# Fitting a helical minibinder to a bacterial nuclease

Binding a surface of mixed chemistry means covering its nonpolar side chains without leaving the polar groups between them short of partners. The site considered here, on a putative pre-16S rRNA nuclease from Blattabacterium, combines aromatic rings, an aliphatic helix face and scattered charges.

Target: MAKILGIDYGKIITGLSITDVKQIFAFGLNAIPTKNLMNFLEYFLVYEKIEKIVVGLPKKLNNQKEILIESEIQKFINKFQMKYPKIIIERLDERFTSKMAFDTMIKLGLKKKKRRKKVILNQISATIILQSYLTKKEKKINNS

Starting binder, 75 residues: DEARRLFRIAFKRTYRLLKKLARRYRNSGDPKIVKLVEKFEKLEEKYEKMDGDSEELLELMNEIIKVAEELAELI

Computed backbone of the complex, before any changes:
């Protein structure tokens, strides 16, 4: 098996998470500027074998900002798939989990000055996305 | 507050799974695995006794996550 990467795509900051090789646990990996996401992945994939990337859905698709974010996600996915066509990209619909993390980041960002905590929060959101994916994957196997 | 709540949700999912694996591998023939399980059991005991939200609790949770990382590489 190879590792699975989780992505919580944000307008400015993107959170990343990763599994172990046996896809048992999901761990926080990093939080990076979204503009650097493709460059980060190009360096990361040199020495990490990834079979799948799970990208979360935006908080709500009926909000104009979330529609614009989803458009940016699709552009990223298209660009990434052109370069790495063998890596599977899946979407995870955990809008309520992403909503809670997003709302918390806005409140903390407004008051905040704990920039370390913002980075950790982005990683937490990506970790939860990947944990939810692994749980759903396990249930599919058991039901088959 | 919500950030801490989300971190605890993610941690508890990892913790629950690690507890299950520790029970499964407690009697492993691999001494590296047994040593990690014993390390987890000491951290587990401390974690179960701690209350509230402290920097000590956060450090302990991160130590437990690191054990999960190490165990996954060996099993």
């Amino acid at each position: 098996m190879a590792k699975i990467l989780g992505i919580d795509y944000g307008k400015i900051i993107t959170g990343l998470s990763i599994t172990d090789v046996k896809q048992i646990f999901a761990f926080g990996l990093n939080a990076i500027p979204t503009k650097n996401l493709m460059n980060f992945l190009e360096y990361f994939l040199v020495y990490e074998k990834i079979e799948k990337i799970v990208v979360g859905l935006p908080k709500k698709l009926n909000n104009q900002k979330e529609i614009l974010i989803e458009s940016e996600i699709q552009k990223f996915i298209n660009k990434f798939q052109m370069k790495y066509p063998k890596i599977i990209i899946e979407r995870l619909d955990e809008r309520f989990t992403s909503k809670m993390a997003f709302d918390t980041m806005i409140k903390l960002g407004l008051k905040k000055k704990k920039r370390r905590k913002k980075v950790i929060l982005n990683q937490i959101s990506a970790t939860i996305i990947l944990q939810s994916y692994l749980t759903k994957k396990e249930k599919k196997i058991n039901n088959s | 507050d919500e950030a801490r709540r989300l971190f605890r949700i993610a941690f508890k999912r990892t913790y629950r799974l690690l507890k299950k694996l520790a029970r499964r591998y407690r009697n492993s023939g691999d001494p590296k695995i047994v040593k990690l399980v014993e390390k987890f059991e000491k951290l587990e005991e401390k974690y179960e006794k701690m209350d509230g939200d402290s920097e000590e609790l956060l450090e302990l949770m991160n130590e437990i996550i690191k054990v999960a990382e190490e165990l996954a590489e060996l099993i």

All structures and outcomes are computed, not measured, with each effect coming from a comparison of predicted interfaces. Each step changes the template, the best binder so far, and is judged against it.

## Around the target's Phe25

Step 1, R5F + T14Y, is predicted to be very harmful, leaving no reliable binding pose. In the template, Arg5 has no consistent partner, while Thr14 touches the target's Phe25 and hydrogen-bonds to its Gln131. Tyrosine may crowd that spot, but the two changes cannot be separated.

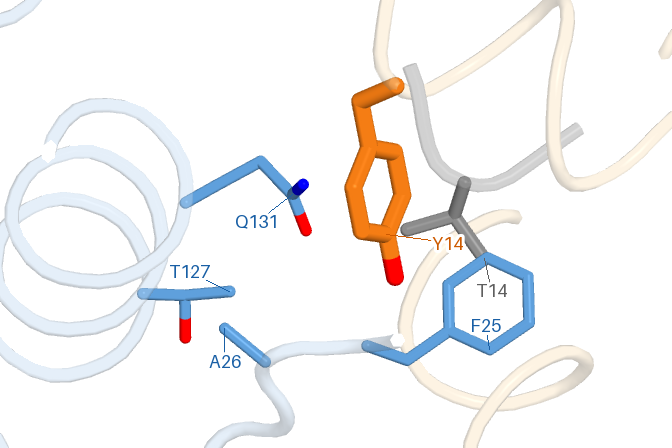
T14Y beside target Phe25, Ala26, Thr127 and Gln131, with the old side chain gray, the new one orange and target residues blue. Only one of the repeated predictions is pictured each time, with dashes for its possible hydrogen bonds; some don't hold up in repeat predictions, and the text doesn't count them.

In step 2, A72L is also predicted to be very harmful. The binder's Ala72, in helix 3, rests against target Asp20 and Phe25. With leucine no dependable complex emerges, suggesting room for little more than a methyl group.

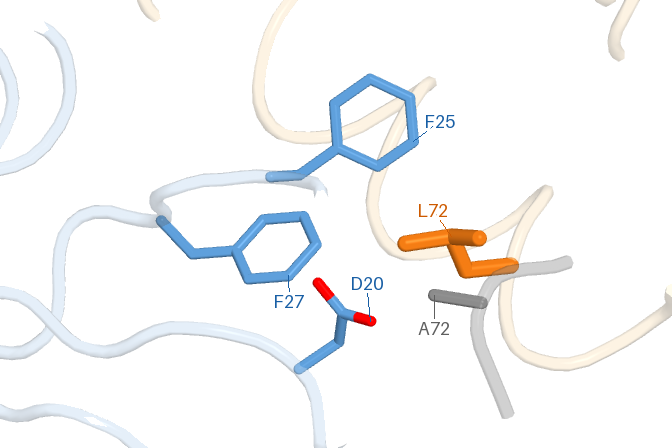
A72L with target Asp20, Phe25 and Phe27.

## Helix 1 against the aliphatic face

Step 3, A10V, is predicted to be helpful and becomes the template. Alanine lies against target Ile128; valine also reaches Ile124 and Thr127, keeping the backbone hydrogen bond to Gln131. The pose shifts: binder Leu6 trades target Ile128 for Ile124, Phe7 leaves Ile124, and Arg13 loses its hydrogen bond to target Ser132. Better nonpolar filling probably outweighs these losses.

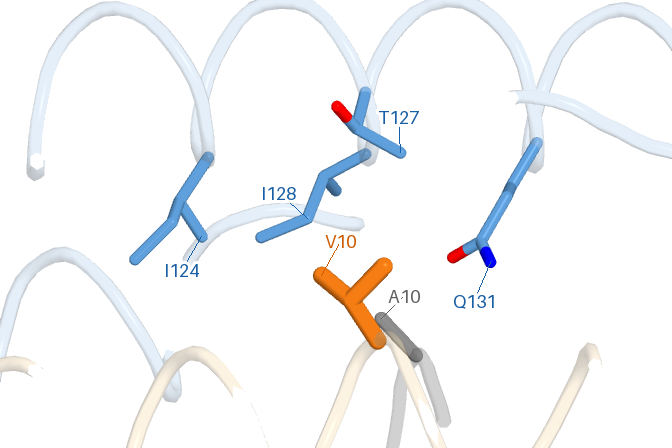
A10V with target Ile124, Thr127, Ile128 and Gln131.

V10Q + I75D, step 4, is predicted to be strongly harmful. The binder's Val10 and terminal Ile75 both touch target isoleucines, the latter Ile24. Either polar replacement could explain why the model no longer places the binder reliably.

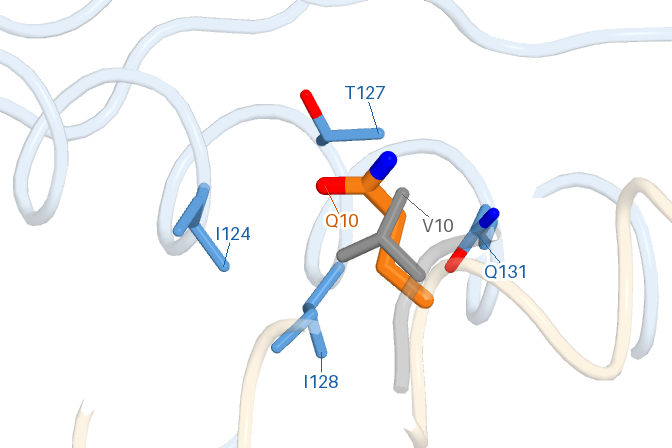
V10Q with target Ile124, Thr127, Ile128 and Gln131.

Step 5 combines L6K + R13K and is predicted to be very harmful, with no credible pose. Binder Leu6 had nestled among target Thr104, Leu121 and Ile124, an unlikely home for a charge. Arg13 had touched target Gln131 and hydrogen-bonded to Thr135, so losing its guanidinium may also matter.

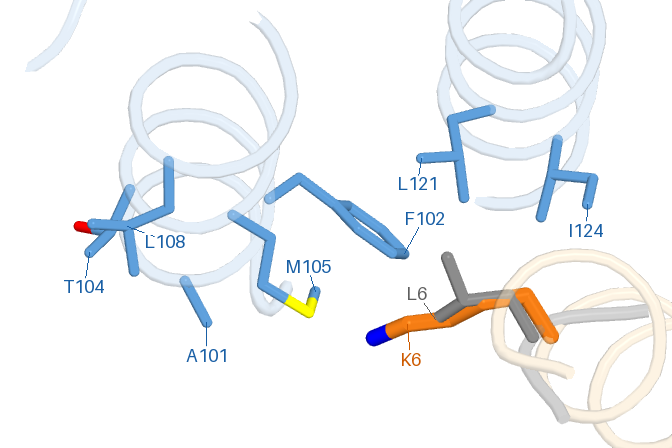
L6K with target residues including Thr104, Leu121 and Ile124.

For step 6, V10G, the prediction is again severely harmful, and the pose becomes uncertain. Glycine removes the side chain covering target Ile124, Thr127 and Ile128, and its flexibility may loosen the helix.

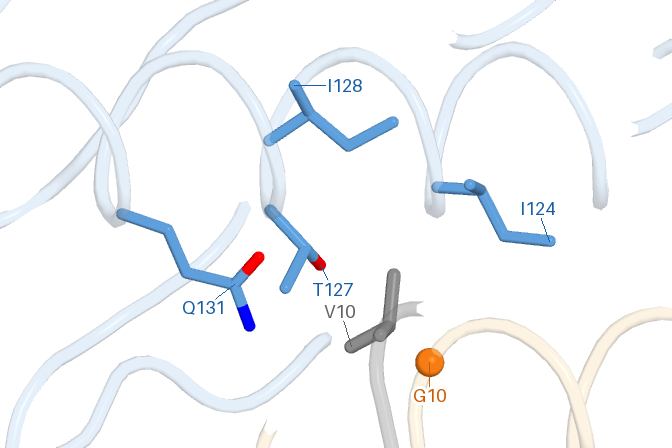
V10G with target Ile124, Thr127, Ile128 and Gln131.

## The aromatic patch and its neighbors

Step 7, E69R, is predicted to be helpful and is carried forward. Both side chains lie against target Phe27, while contact with target Leu121 passes from binder Leu6 to Ala3. A positive charge can suit an aromatic face, but the contacts alone do not explain the gain.

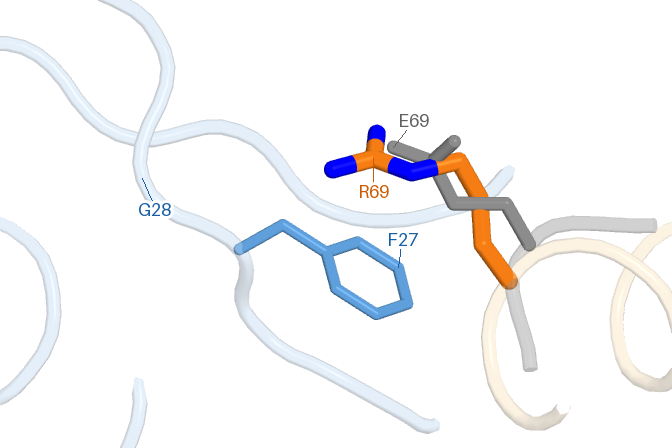
E69R with target Phe27 and Gly28.

T14W, in step 8, is predicted to be very harmful. Threonine fits against target Phe25, whereas tryptophan yields no trustworthy pose. An indole is probably too bulky here, however well aromatic rings pair elsewhere.

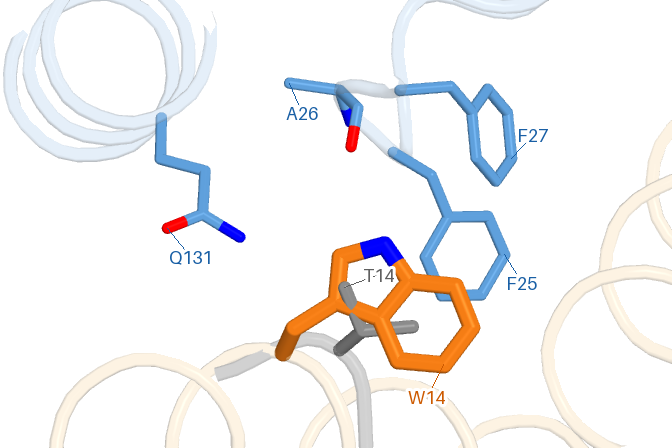
T14W laid onto the template's pose, with target Phe25, Ala26, Phe27 and Gln131.

Step 9, V10T + T14L + L17F + A72S, is predicted to be strongly harmful. It adds a hydroxyl beside target Ile128 and alters the binder's Thr14, Leu17 and Ala72, all neighbors of target Phe25. The pose becomes unreliable, and no single change can be blamed.

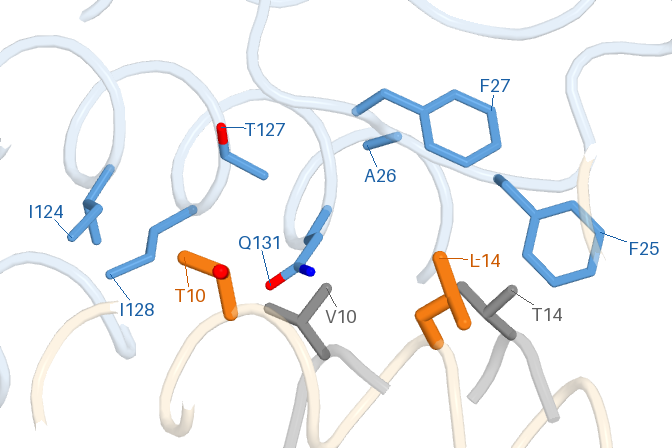
V10T and T14L with target residues including Phe25, Ile128 and Gln131.

Likewise, I9Y + V10Q + A68I + R69Y in step 10 is predicted to be very harmful, giving no convincing complex. Binder Ile9 had no regular contact, but Val10 covered target Thr127 and Ile128, and Ala68 and Arg69 met target Phe27. Polarity at position 10 and crowding along helix 3 are both plausible causes.

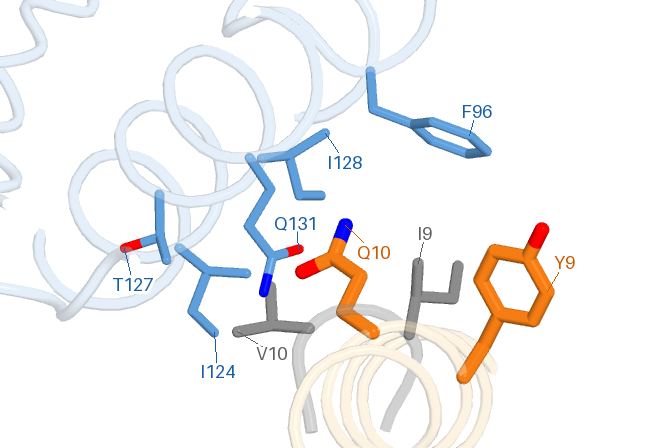
V10Q and I9Y laid onto the template's pose, with target residues including Phe96, Thr127 and Ile128.

## The edges of the interface

Step 11, A3V + K32D, is predicted to be helpful, and both changes enter the template. Valine keeps alanine's contact with target Leu121, and binder Leu6 gains target Met105. Position 32, in helix 2, has no persistent contact before or after. Extra nonpolar surface may help, though an effect of the charge reversal cannot be excluded.

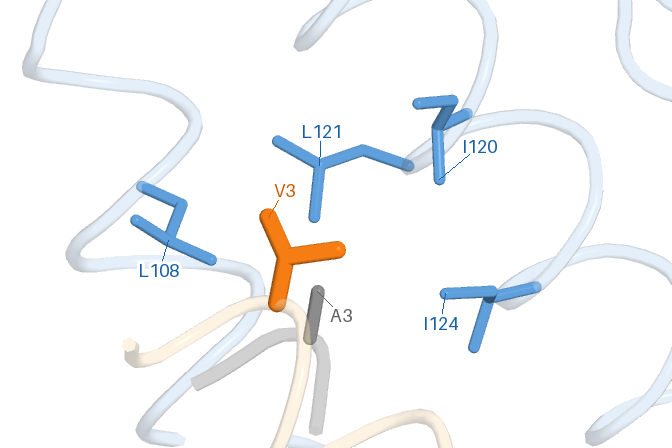
A3V with target Leu108, Ile120, Leu121 and Ile124.

In step 12, A68I + R69H + L74Y + I75V is predicted to be severely harmful. Binder Ala68 and Arg69 had met target Phe25 and Phe27 respectively, Ile75's backbone had hydrogen-bonded to target Lys22, and Leu74 had no fixed partner. No reliable pose remains. Enlarging position 68 is again a suspect, though never tested alone.

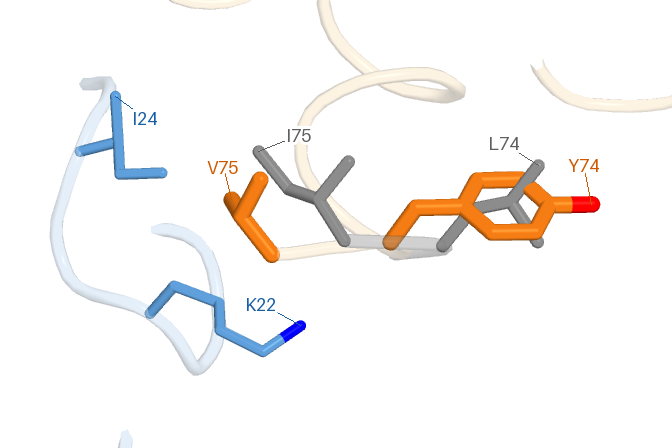
I75V and L74Y laid onto the template's pose, with target Lys22 and Ile24.

Step 13, L6Q + T14V + L18F + I75W, is predicted to be very harmful too, leaving the placement unresolved. Glutamine brings an amide to where binder Leu6 met target Ala101, Thr104, Met105 and Ile124. The other changes alter residues beside target Phe25 and Lys22, so the cause is uncertain.

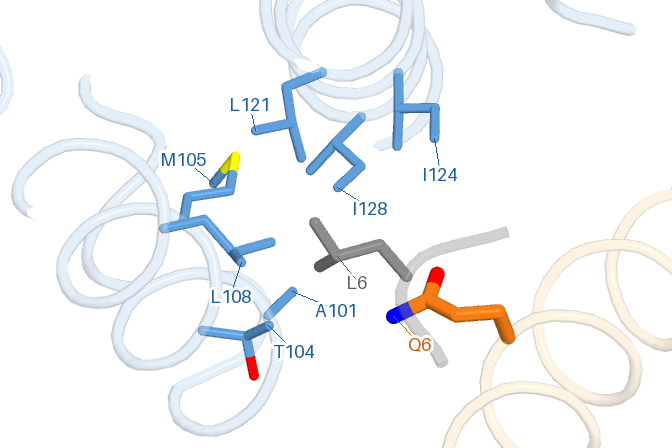
L6Q laid onto the template's pose, with target residues including Ala101, Thr104, Met105 and Ile124.

I75E alone, step 14, is predicted to be strongly harmful, with no dependable pose. Glutamate might seem suited to target Lys22, but the template's hydrogen bond there comes from the backbone. Isoleucine's intermittent contact with target Ile24 may matter more than a new charge.

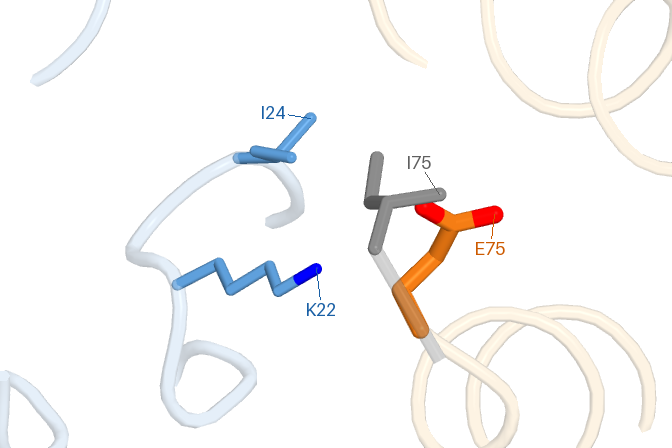
I75E with target Lys22 and Ile24.

Step 15, I9L, is predicted to be harmless, with no clear gain, so the template keeps Ile9. Both isomers touch target Ala101, suggesting that branching matters little here.

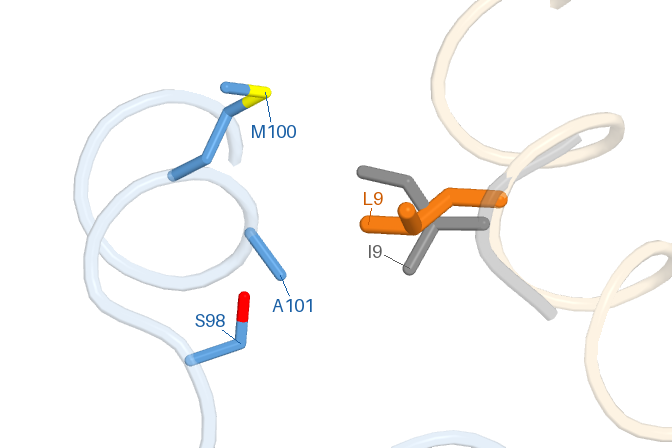
I9L with target Ser98, Met100 and Ala101.

## Along helix 1

Step 16, E2L + V3I + V10M + L17K, is predicted to be helpful and supplies the new template. Leu2 keeps target Thr104 but loses Leu108, and Ile3 moves from target Leu121 to Lys117. Met10 regains target Ile124 while retaining Thr127, Ile128 and the backbone bond to Gln131. Lys17 still lies against target Phe25, and its amino group adds a hydrogen bond to the Ile24 backbone and a salt bridge to Glu138.

Elsewhere, binder Leu6 exchanges target Met105 for Met100 and Ile128, Phe7 recovers Ile124, and Arg13 leaves target Thr135. Fuller packing and lysine's polar links may both contribute, but neither is isolated.

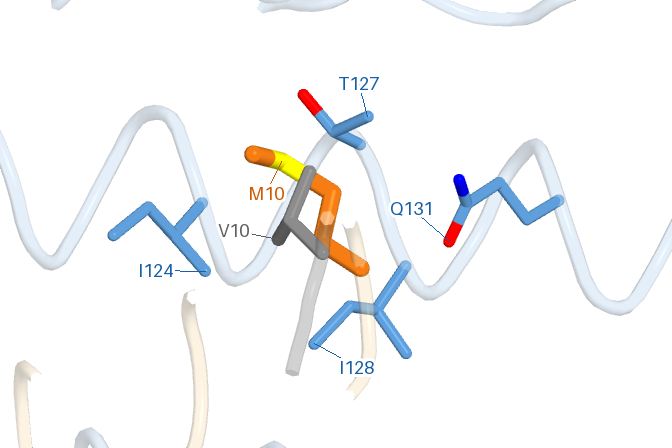
V10M with target Ile124, Thr127, Ile128 and Gln131.

T14H, step 17, is predicted to be harmful, though a pose survives. Histidine retains threonine's contact with target Phe25 and hydrogen bond to Gln131, and adds contact with Phe27 and a hydrogen bond to the Ala26 backbone. Binder Leu21, however, loses target Ile24. The ring may displace neighboring packing, so additional contacts need not mean a better design.

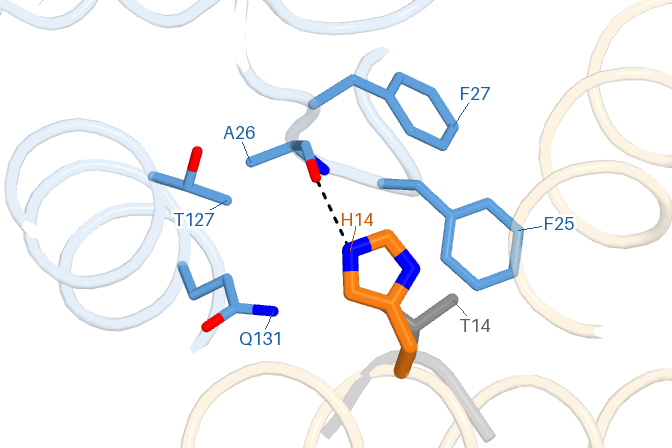
T14H with target Phe25, Ala26, Phe27, Thr127 and Gln131.

## The whole interface

The best design comes from step 16 and carries E2L + A3I + A10M + L17K + K32D + E69R relative to the start. Its interface is predicted with confidence and is computed to be far better than the original.

Best design: DLIRRLFRIMFKRTYRKLKKLARRYRNSGDPDIVKLVEKFEKLEEKYEKMDGDSEELLELMNEIIKVARELAELI

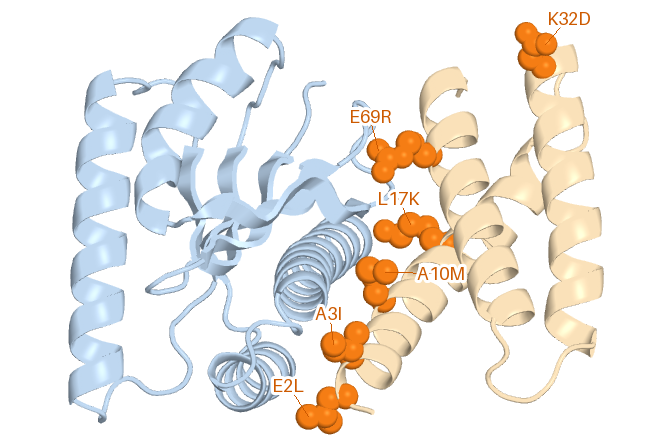
The final complex, with the target pale blue, the binder pale orange and side chains that differ from the start as orange spheres.

The predictions favor a nonpolar stripe on binder helix 1: Leu6, Phe7 and valine or methionine at position 10, against the target surface around Met100, Ile124 and Ile128. Aliphatic residues at positions 2 and 3 accompany gains at its edge. Binder Arg13 and Thr14 supply hydrogen bonds to target Ser132 and Gln131.

Around target Phe25, they favor compact residues at binder positions 14, 68 and 72, with leucines at 18 and 21. Lys17 suits the rim, where its charge reaches target Glu138. Arginine is preferred to glutamate at position 69, against target Phe27, and isoleucine is retained at 75, against target Ile24.

The clearest things to avoid are glycine at 10, bulky rings at 14, leucine at 72 and glutamate at 75. Polar residues at 6 or 10 and isoleucine at 68 also look unfavorable, but that evidence comes only from combined changes.